# Side-chain choices in a minibinder against ribosomal protein S6 kinase A3

The target was ribosomal protein S6 kinase A3.

Target sequence: LHGNSVQFSDGYELREDIGVGSYSVCKRCIHKTTNMEYAVKVIIDKSKRDPSEEIEILLRYGQHPNVITLKDVYDDGKSVYLVTELMKGGELLDKILRQKFFSEREASAVLQTIARTVEYLHSQGVVHRDLKPSNILYVDESGNPESLRICDFGFAKQLRAENGLLMTPCYTANFVAPEVLKRQGYDAACDIWSLGVLLYTMLAGHTPFANGPDDTPGVILTRIGSGRFLLSGGNWDTVSEAAKDLVKKMLHVDPHQRFTAAQVLRHPWIA

Starting minibinder sequence: MSERERLRAKAERVQKEIRALDERGDGPRSRKRRLDALFELLSIALALAIAQFIEEENDEAERRRR

Predicted structure:
Amino acid sequence: LHGNSVQFSDGYELREDIGVGSYSVCKRCIHKTTNMEYAVKVIIDKSKRDPSEEIEILLRYGQHPNVITLKDVYDDGKSVYLVTELMKGGELLDKILRQKFFSEREASAVLQTIARTVEYLHSQGVVHRDLKPSNILYVDESGNPESLRICDFGFAKQLRAENGLLMTPCYTANFVAPEVLKRQGYDAACDIWSLGVLLYTMLAGHTPFANGPDDTPGVILTRIGSGRFLLSGGNWDTVSEAAKDLVKKMLHVDPHQRFTAAQVLRHPWIA
Amino acid sequence: MSERERLRAKAERVQKEIRALDERGDGPRSRKRRLDALFELLSIALALAIAQFIEEENDEAERRRR
């Protein structure tokens, strides 16, 4: 983390935009002394979105091989610059669109890699809260699941005691209010549900619960609440029962009955 | 105002975006944004379902204290 006396432009040269958000711009940049390429997320108005927790999570957990690596942070008083490894292989979302659907072997390899990473984060008391294919990127064009990175921790939360101490779910039962632990559990279950939607989409070629403009928000919410989604017809007729079973377990409507990341990793379709 | 009202308003905005994308026609960038928006809508819908589930548990807990 660099203070006001050290500027981003001292070490890096900006290049083209590679993404734009409501409160941030993402650009390619070059480290001046090594000529290595990186991405920089420029958070323009930190008074509207405080990046502090995102930065702390990335610094603390970014050494995991499938979490995006934070290289540098700069704060010039007006903007915050998050320098990360450059994702040269594009989004998982792009791959889903190009292939229409994945083989079970491909889907299993992707899910295994991401679920291991989610298990790690959850075990450390971190919930991502925005898992989707556009936030799962490849570092290179190899197509290897080892190239996958979970990105964008802007909605992520770290479990803490009231005094600020870092807590994990298994250690914190006596030091954190019951309602905070309950909400942590719901948020972790939401991460798993999001992975279930991803798995469904990789196998079916379309999302569960919602498919087109004729599906009103009310209908979609009713389907989610009832747990109704199709596992037959189309590509599903060629998908194994083990894969379908895992989808059901990850998309269970009751968060108390939904699989944890550890249970996903132990499921016969993955293991 | 309420978390549920905010989530419903956000869901309506995302659904409107999906309709607008469908009206613009079928290009690669439009298909990508549309699928991303569907994932977002599903995430919001889950948050609404969980909020309702939590409210029902709290209501049951209050009844038991009586």
């Amino acid at each position: 983390l660099h203070g006001n006396s050290v500027q981003f432009s001292d070490g890096y040269e900006l290049r083209e935009d590679i993404g734009v958000g409501s409160y941030s711009v993402c650009k390619r940049c070059i480290h001046k002394t090594t000529n290595m390429e990186y991405a920089v997320k420029v958070i323009i108005d930190k008074s509207k979105r405080d990046p502090s927790e995102e930065i702390e999570i990335l610094l603390r957990y970014g050494q995991h091989p499938n979490v995006i690596t934070l290289k540098d942070v700069y704060d010039d008083g007006k903007s915050v610059y998050l320098v990360t490894e450059l994702m040269k292989g594009g989004e998982l979302l792009d791959k889903i669109l190009r292939q229409k659907f994945f083989s079970e072997r491909e889907a299993s390899a992707v899910l295994q890699t991401i679920a291991r990473t989610v298990e790690y984060l959850h075990s450390q008391g971190v919930v991502h809260r925005d898992l989707k294919p556009s936030n799962i990127l490849y570092v290179d064009e190899s197509g290897n699941p080892e190239s996958l990175r979970i990105c964008d921790f802007g909605f992520a939360k770290q479990l803490r005691a009231e005094n600020g101490l870092l807590m994990t779910p298994c250690y914190t039962a006596n030091f954190v209010a019951p309602e905070v632990l309950k909400r942590q559990g719901y948020d972790a279950a939401c991460d798993i549900w999001s992975l279930g939607v991803l798995l469904y989409t990789m196998l079916a070629g379309h999302t569960p619960f919602a498919n087109g403009p004729d599906d009103t928000p009310g209908v979609i919410l009713t389907r989610i609440g009832s747990g109704r989604f199709l596992l037959s017809g189309g590509n599903w007729d060629t998908v194994s029962e083990a894969a379908k079973d895992l989808v059901k377990k990850m998309l269970h409507v009751d968060p108390h009955q939904r699989f944890t990341a550890a249970q996903v990793l132990r499921h016969p379709w993955i293991a | 105002m309420s978390e549920r009202e905010r989530l419903r308003a956000k869901a309506e905005r995302v659904q409107k975006e999906i309709r607008a994308l469908d009206e613009r026609g079928d290009g690669p960038r439009s298909r990508k944004r549309r699928l991303d928006a569907l994932f977002e809508l599903l995430s919001i819908a889950l948050a609404l379902a969980i909020a309702q589930f939590i409210e029902e548990e709290n209501d049951e807990a209050e009844r038991r204290r009586r």

Nothing was measured: every structure and outcome described here came from computational prediction.

## The charged contacts and the start of helix 1

The first step swapped the binder's Lys32 to Arg, in helix 2, and predicted recognition of the target was about equal to that of the starting design. Lysine had formed salt bridges with the target's Glu91 and Asp94 while lying against Leu93, Asp94 and Leu97. Arginine kept the bridges and the leucine contacts, though the binder's Arg34 lost a hydrogen bond to the target backbone at Asn211. Either long, positive side chain seemed to suit this mix of acidic and nonpolar groups. Lys32 stayed.

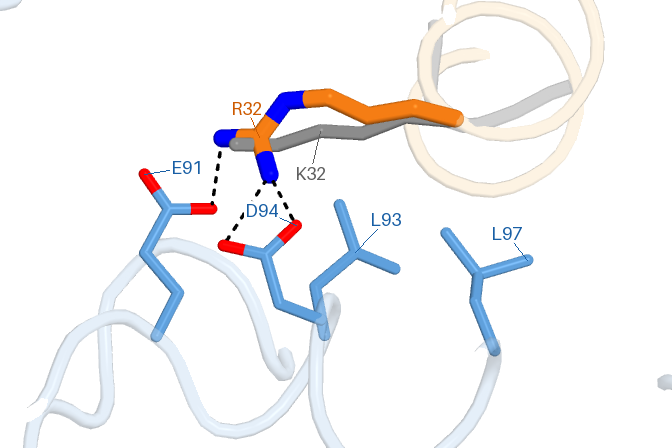
Lys32 to Arg, with the old side chain gray, the new one orange, and the target's Glu91, Leu93, Asp94 and Leu97 blue. In every panel, a dashed line is a polar contact in that particular model; the discussion ignores those that don't recur across predictions.

Computed affinity following the swap of Arg8 to Gln, in the binder's helix 1, turned out essentially unchanged. Neither side chain made lasting contact with the target, which probably explained why removing the charge mattered so little. Arg8 was retained.

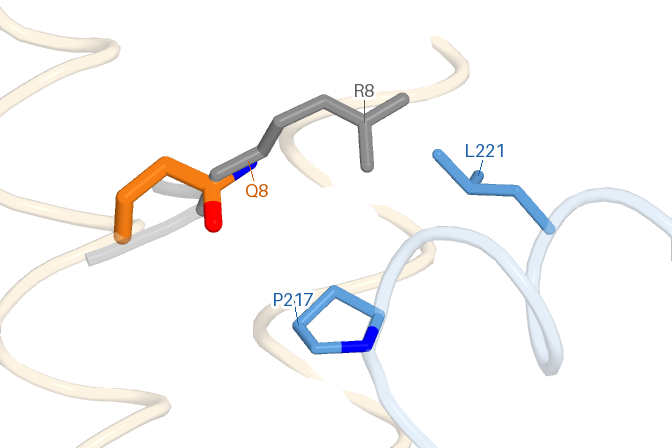
Arg8 to Gln, shown with the target's Pro217 and Leu221.

Introduced near the start of the same helix, Glu3 to Tyr was predicted to impair binding. Glutamate had formed a salt bridge with the target's Arg183, whereas tyrosine rested against the target's Arg129. An aromatic ring can pair favorably with arginine, but here that was apparently a poor exchange for a pair of opposite charges. The swap was dropped.

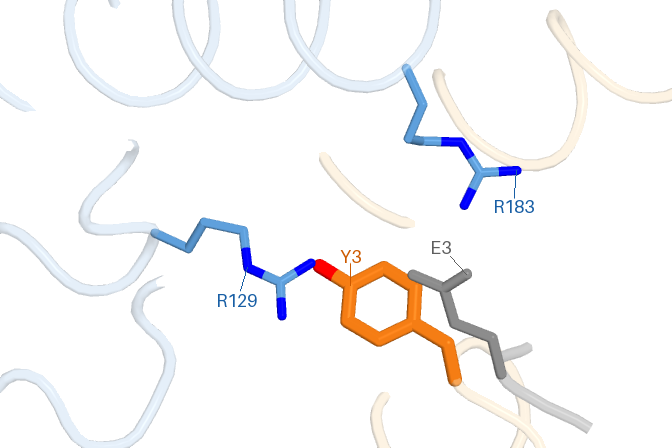
Glu3 to Tyr, with the old binder overlaid on the new pose beside the target's Arg129 and Arg183.

## The nonpolar face of helix 2

In terms of modelled binding, Leu42 to Phe made the binder inferior to the best design so far, still the starting sequence. Leucine had nestled against the target's Trp193, Thr207, Phe209 and Ala210. Phenylalanine kept Trp193 and Thr207 but traded the others for Val197, Ile220 and Ile224, and the binder's Arg34 lost its hydrogen bond. Both side chains are hydrophobic, so shape was the likely problem: the rigid ring may not have fitted where leucine sat. Leu42 remained.

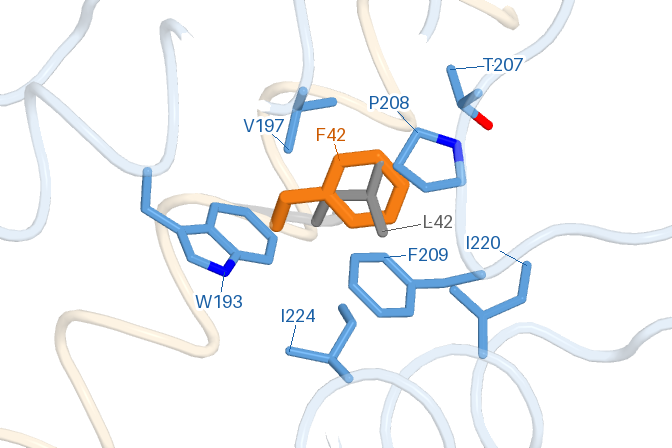
Leu42 to Phe among target residues including Trp193, Val197, Thr207, Phe209, Ile220 and Ile224.

The Leu35 to Tyr variant looked, in the prediction, like a worse binder than the best design so far. Tyrosine preserved leucine's contacts with the target's Leu93 and Leu97, reached Thr201 and His206, and hydrogen-bonded to the backbone of Gly205. Meanwhile, the binder's Asp36 came away from the target's Leu93, and the binder's Leu42 exchanged the target's Thr207 for Val197. The larger residue may have gained its contacts at its neighbors' expense, and it was not adopted.

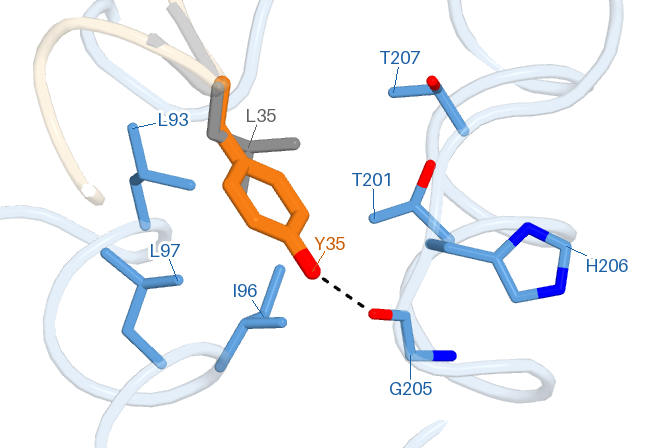
Leu35 to Tyr with target residues including Leu93, Leu97, Thr201, Gly205 and His206.

## Helix 1 and the target's Asp215 to Pro217 stretch

In the Gln15 to His variant, predicted recognition of the target was improved over the best design so far. Glutamine had only grazed the target's Pro213, Asp215, Thr216 and Pro217, where a loop runs into a helix. Histidine hydrogen-bonded to the backbone of Asp215 and settled against Thr216 and Pro217, and the binder's Glu12 also came to touch that proline. A compact polar ring seemed well suited here, offering both a flat face and a hydrogen-bonding edge. His15 was carried forward.

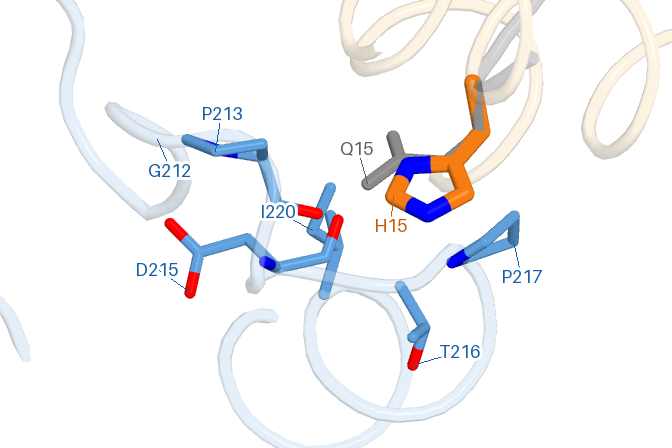
Gln15 to His beside target residues including Pro213, Asp215, Thr216 and Pro217.

## Along helix 2

With His15 in place, expected affinity following Lys32 to Arg turned out about the same. Arginine reproduced lysine's salt bridges to the target's Glu91 and Asp94 and its contacts with Leu93 and Leu97. The two residues again appeared interchangeable, and lysine was kept.

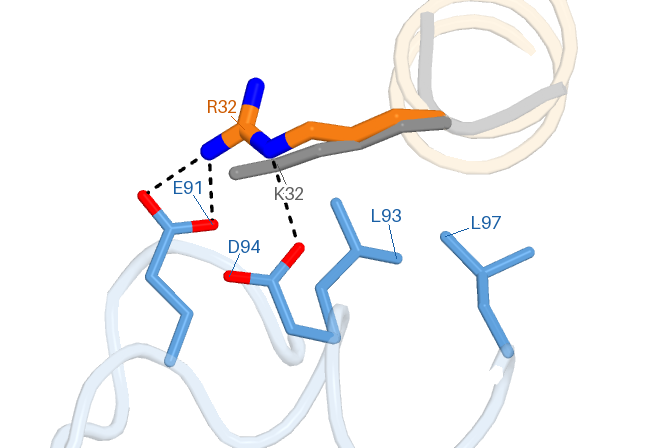
Lys32 to Arg in the His15 design, with the target's Glu91, Leu93, Asp94 and Leu97.

Swapped into the best design so far, Ile50 to Val did not appreciably alter predicted binding. Isoleucine, farther along helix 2, had touched the target's Tyr186 and Pro255, while the shorter valine reached only Tyr186. The proline contact from this position therefore seemed dispensable, but with nothing gained, Ile50 stayed.

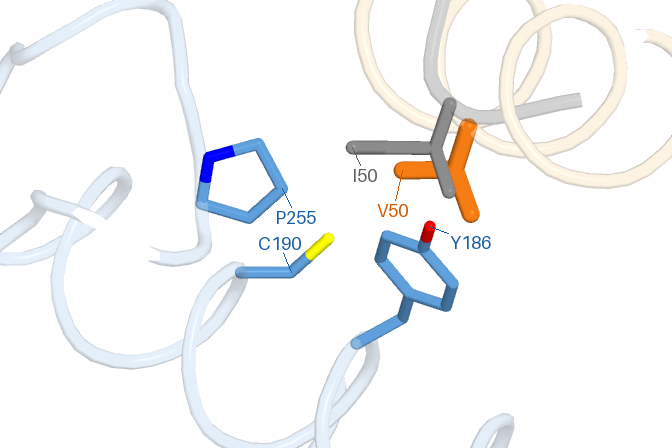
Ile50 to Val near the target's Tyr186, Cys190 and Pro255.

As for computed binding, Leu35 to Val made the binder far inferior to the best design so far. Valine still met the target's Leu93 but fell short of Leu97. The binder's Arg34, Asp36 and Leu42 also lost their respective contacts with the target's Asn211, Leu93 and Thr207. Valine is shorter than leucine and branches nearer the backbone, which also makes it less favorable in a helix. Together with the tyrosine result, this suggested a site closely matched to leucine's size and shape. Leu35 was retained.

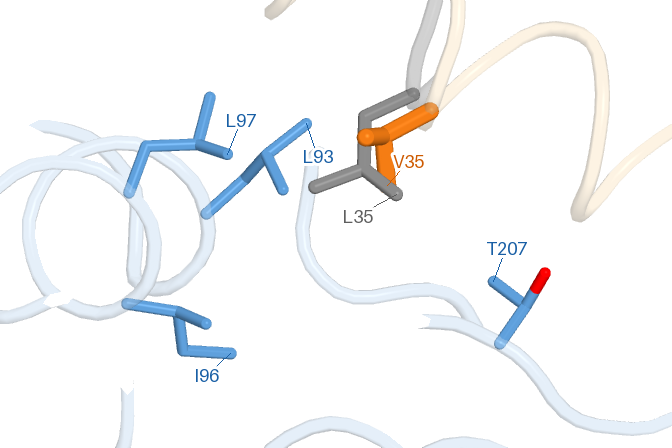
Leu35 to Val with the target's Leu93, Ile96, Leu97 and Thr207.

## The surface around the target's Trp193 and Ile224

The Leu46 to Ile variant was modelled as neither a better nor a worse binder than the best design so far. Leucine, midway along helix 2, had lain against the target's Cys190 and Trp193. Isoleucine kept only Trp193, and the binder's Arg34 lost its hydrogen bond. That bond had now vanished in neutral and harmful steps alike, so its loss alone was an unlikely explanation for the harmful ones. The swap was not kept.

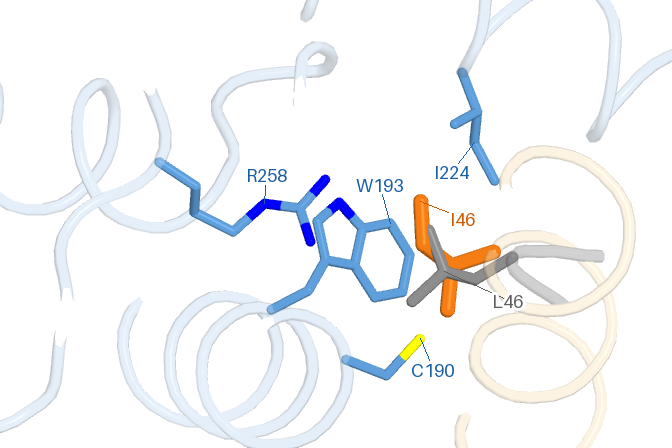
Leu46 to Ile with the target's Cys190, Trp193, Ile224 and Arg258.

In the Ala45 to Asp variant, predicted recognition was far poorer than in the best design so far. Alanine, also in helix 2, had just brushed the target's Ile220, Leu221 and Ile224. The variant could not be placed reliably on the target, so its contacts were unknown. Plausibly, pushing a carboxylate toward this hydrophobic patch would have stripped it of water without supplying a polar partner. Ala45 stayed.

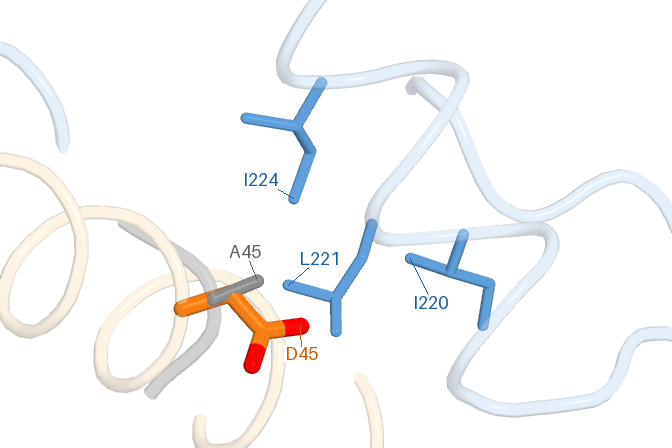
Ala45 to Asp, shown with the target's Ile220, Leu221 and Ile224.

Predicted affinity following Leu46 to His turned out higher. Histidine maintained leucine's contacts with the target's Cys190 and Trp193, added Ile224, and formed a hydrogen bond with Arg258. The binder's Ala45 now rested on the target's Ile220, although the binder's Phe39 lost touch with the target's Lys132 and Leu198. Since isoleucine had brought no gain, the advantage probably lay in a ring that could cover the nonpolar surface while engaging a polar neighbor. His46 joined His15 in the best design so far.

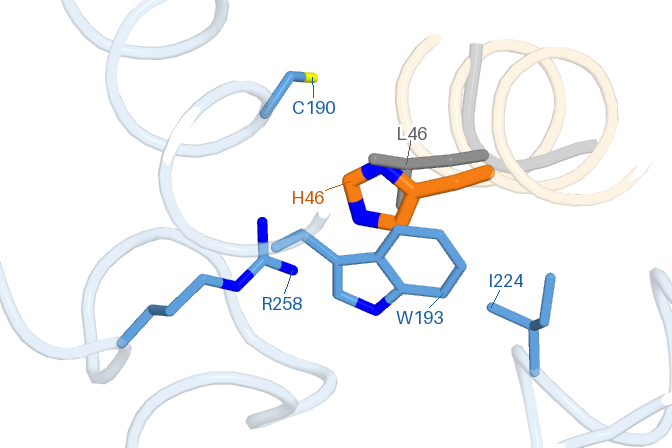
Leu46 to His with the target's Cys190, Trp193, Ile224 and Arg258.

## The binder's tail and the target's acidic patch

Placed in this design, Arg66 to Tyr left computed binding much as it was. The position lay in the loop at the binder's C terminus, where neither residue engaged the target consistently. The aromatic ring apparently had nothing to act on, and Arg66 remained.

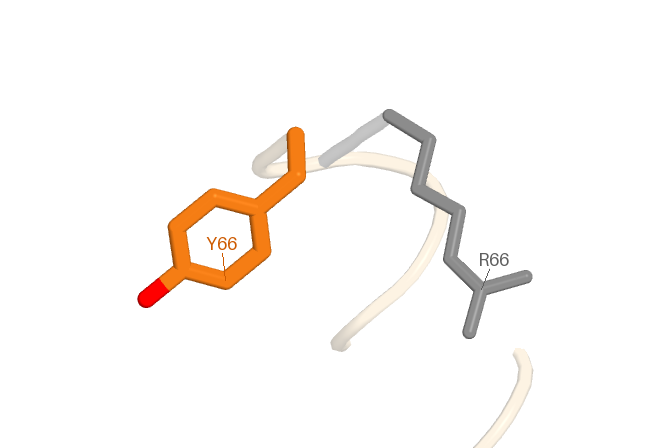
Arg66 to Tyr, with no target residue near enough to be drawn.

For expected binding, Lys32 to Arg left the binder on par with the best design so far. The salt bridges to the target's Glu91 and Asp94 persisted, as did the contacts with Leu93 and Leu97, and only the close packing against Asp94 was lost. Across three backgrounds, then, the form of the positive group seemed unimportant. Lys32 was kept.

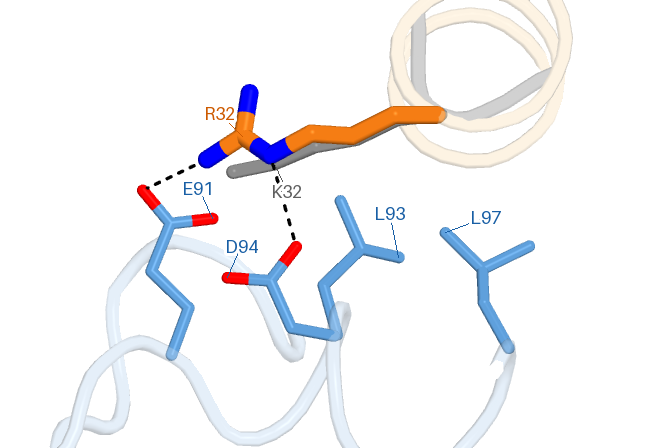
Lys32 to Arg in the His15 and His46 design, with the target's Glu91, Leu93, Asp94 and Leu97.

## The patch at the target's Tyr186 and Pro255

The Ile50 to Trp variant looked like a worse binder in the prediction than the best design so far. Tryptophan touched the target's Tyr186 and Pro255, just as isoleucine had. The binder's Phe39 regained the target's Lys132 and Leu198, but the binder's Phe53 lost the target's Tyr186. Because the smaller valine had been tolerated, crowding by the bulky ring was a reasonable interpretation. The swap was discarded.

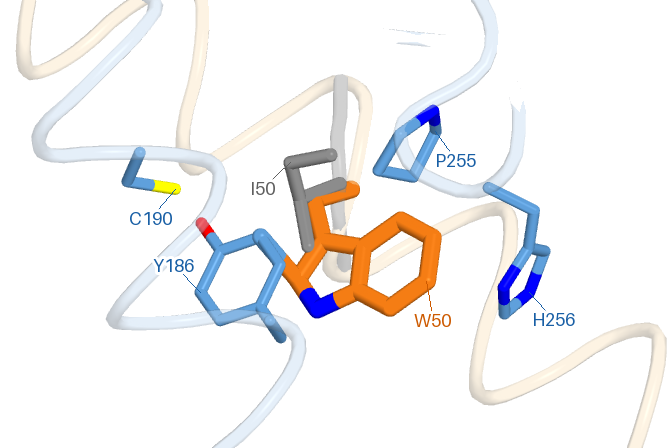
Ile50 to Trp beside the target's Tyr186, Cys190, Pro255 and His256.

In the Phe53 to Ile variant, one helical turn farther on, modelled recognition roughly equalled that of the best design so far. Phenylalanine had contacted the target's Tyr186, Pro255 and His256, and isoleucine held on to all but His256. A nonpolar side chain seemed sufficient here without being aromatic. Phe53 stayed.

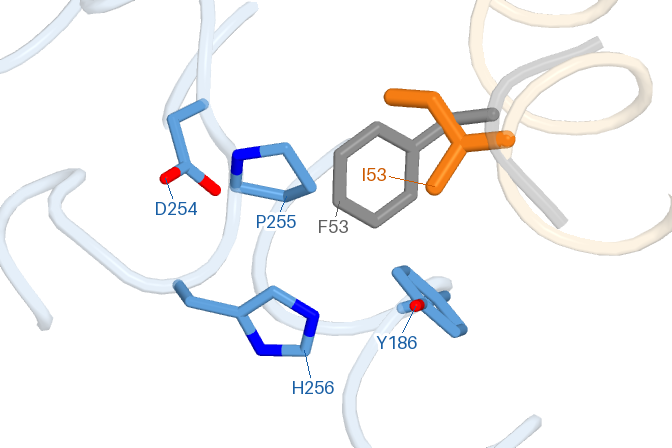
Phe53 to Ile beside the target's Tyr186, Asp254, Pro255 and His256.

## The target helix bearing Pro217 and Leu221

Computed affinity following His15 to Lys, back in the binder's helix 1, turned out lower. Lysine lay along the target's Pro217 and Leu221, giving up histidine's hydrogen bond to the Asp215 backbone and its contact with Thr216. The binder's Glu12 and Leu48 also parted from the target's Pro217 and Leu221, respectively, and no salt bridge to the nearby aspartate appeared. Like glutamine before it, flexible lysine seemed unable to hold the loop as the ring did. His15 was retained.

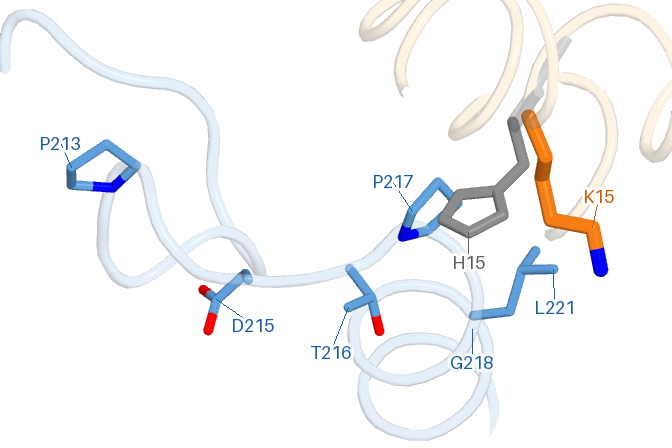
His15 to Lys with target residues including Asp215, Thr216, Pro217 and Leu221.

Swapped into helix 2, Ala45 to Leu made little difference to predicted binding. Alanine had touched the target's Ile220, and leucine extended to Pro217 and Leu221 as well. In exchange, the binder's Ala11 and Glu12 lost the target's Pro217, and the binder's His15 lost the target's Thr216, so gains and losses may have cancelled. This tolerance of leucine suggested that aspartate's problem had been charge rather than bulk. Ala45 was kept.

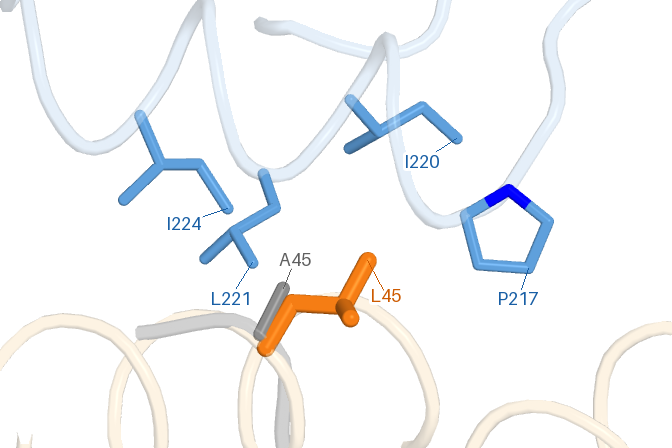
Ala45 to Leu with the target's Pro217, Ile220, Leu221 and Ile224.

## The whole interface

The best design overall carried Gln15 to His and Leu46 to His, and it was predicted to bind far better than the starting design.

Its sequence: MSERERLRAKAERVHKEIRALDERGDGPRSRKRRLDALFELLSIAHALAIAQFIEEENDEAERRRR

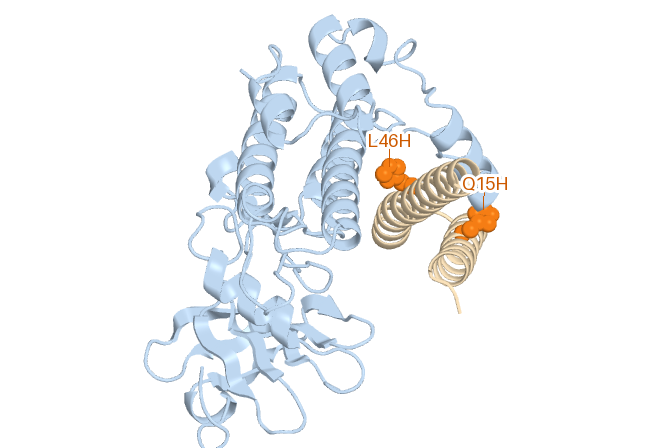
The whole complex, with the target pale blue, the binder pale orange, and the side chains from Gln15 to His and Leu46 to His as orange spheres.

The predictions favored a binder whose helix 2 laid well-fitted nonpolar side chains along the target. Leucine was preferred at binder position 35, against the target's Leu93 and Leu97, and at position 42, against the target's Trp193, Thr207 and Phe209. The binder's Phe39 sat between them and its Glu57 paired with the target's Lys182, though neither was varied. Histidine was favored at binder positions 15 and 46, where it combined packing with a hydrogen bond to the target's Asp215 backbone and Arg258, respectively.

Other binder positions allowed a choice: Lys or Arg at 32, Ala or Leu at 45, Ile or Val at 50, and Phe or Ile at 53. The predictions disfavored tyrosine in place of Glu3, lysine in place of His15, and the larger aromatic residues tried at 35, 42 and 50. Above all, they argued against shortening the binder's Leu35 to valine or placing aspartate at position 45, opposite the target's hydrophobic Ile220, Leu221 and Ile224.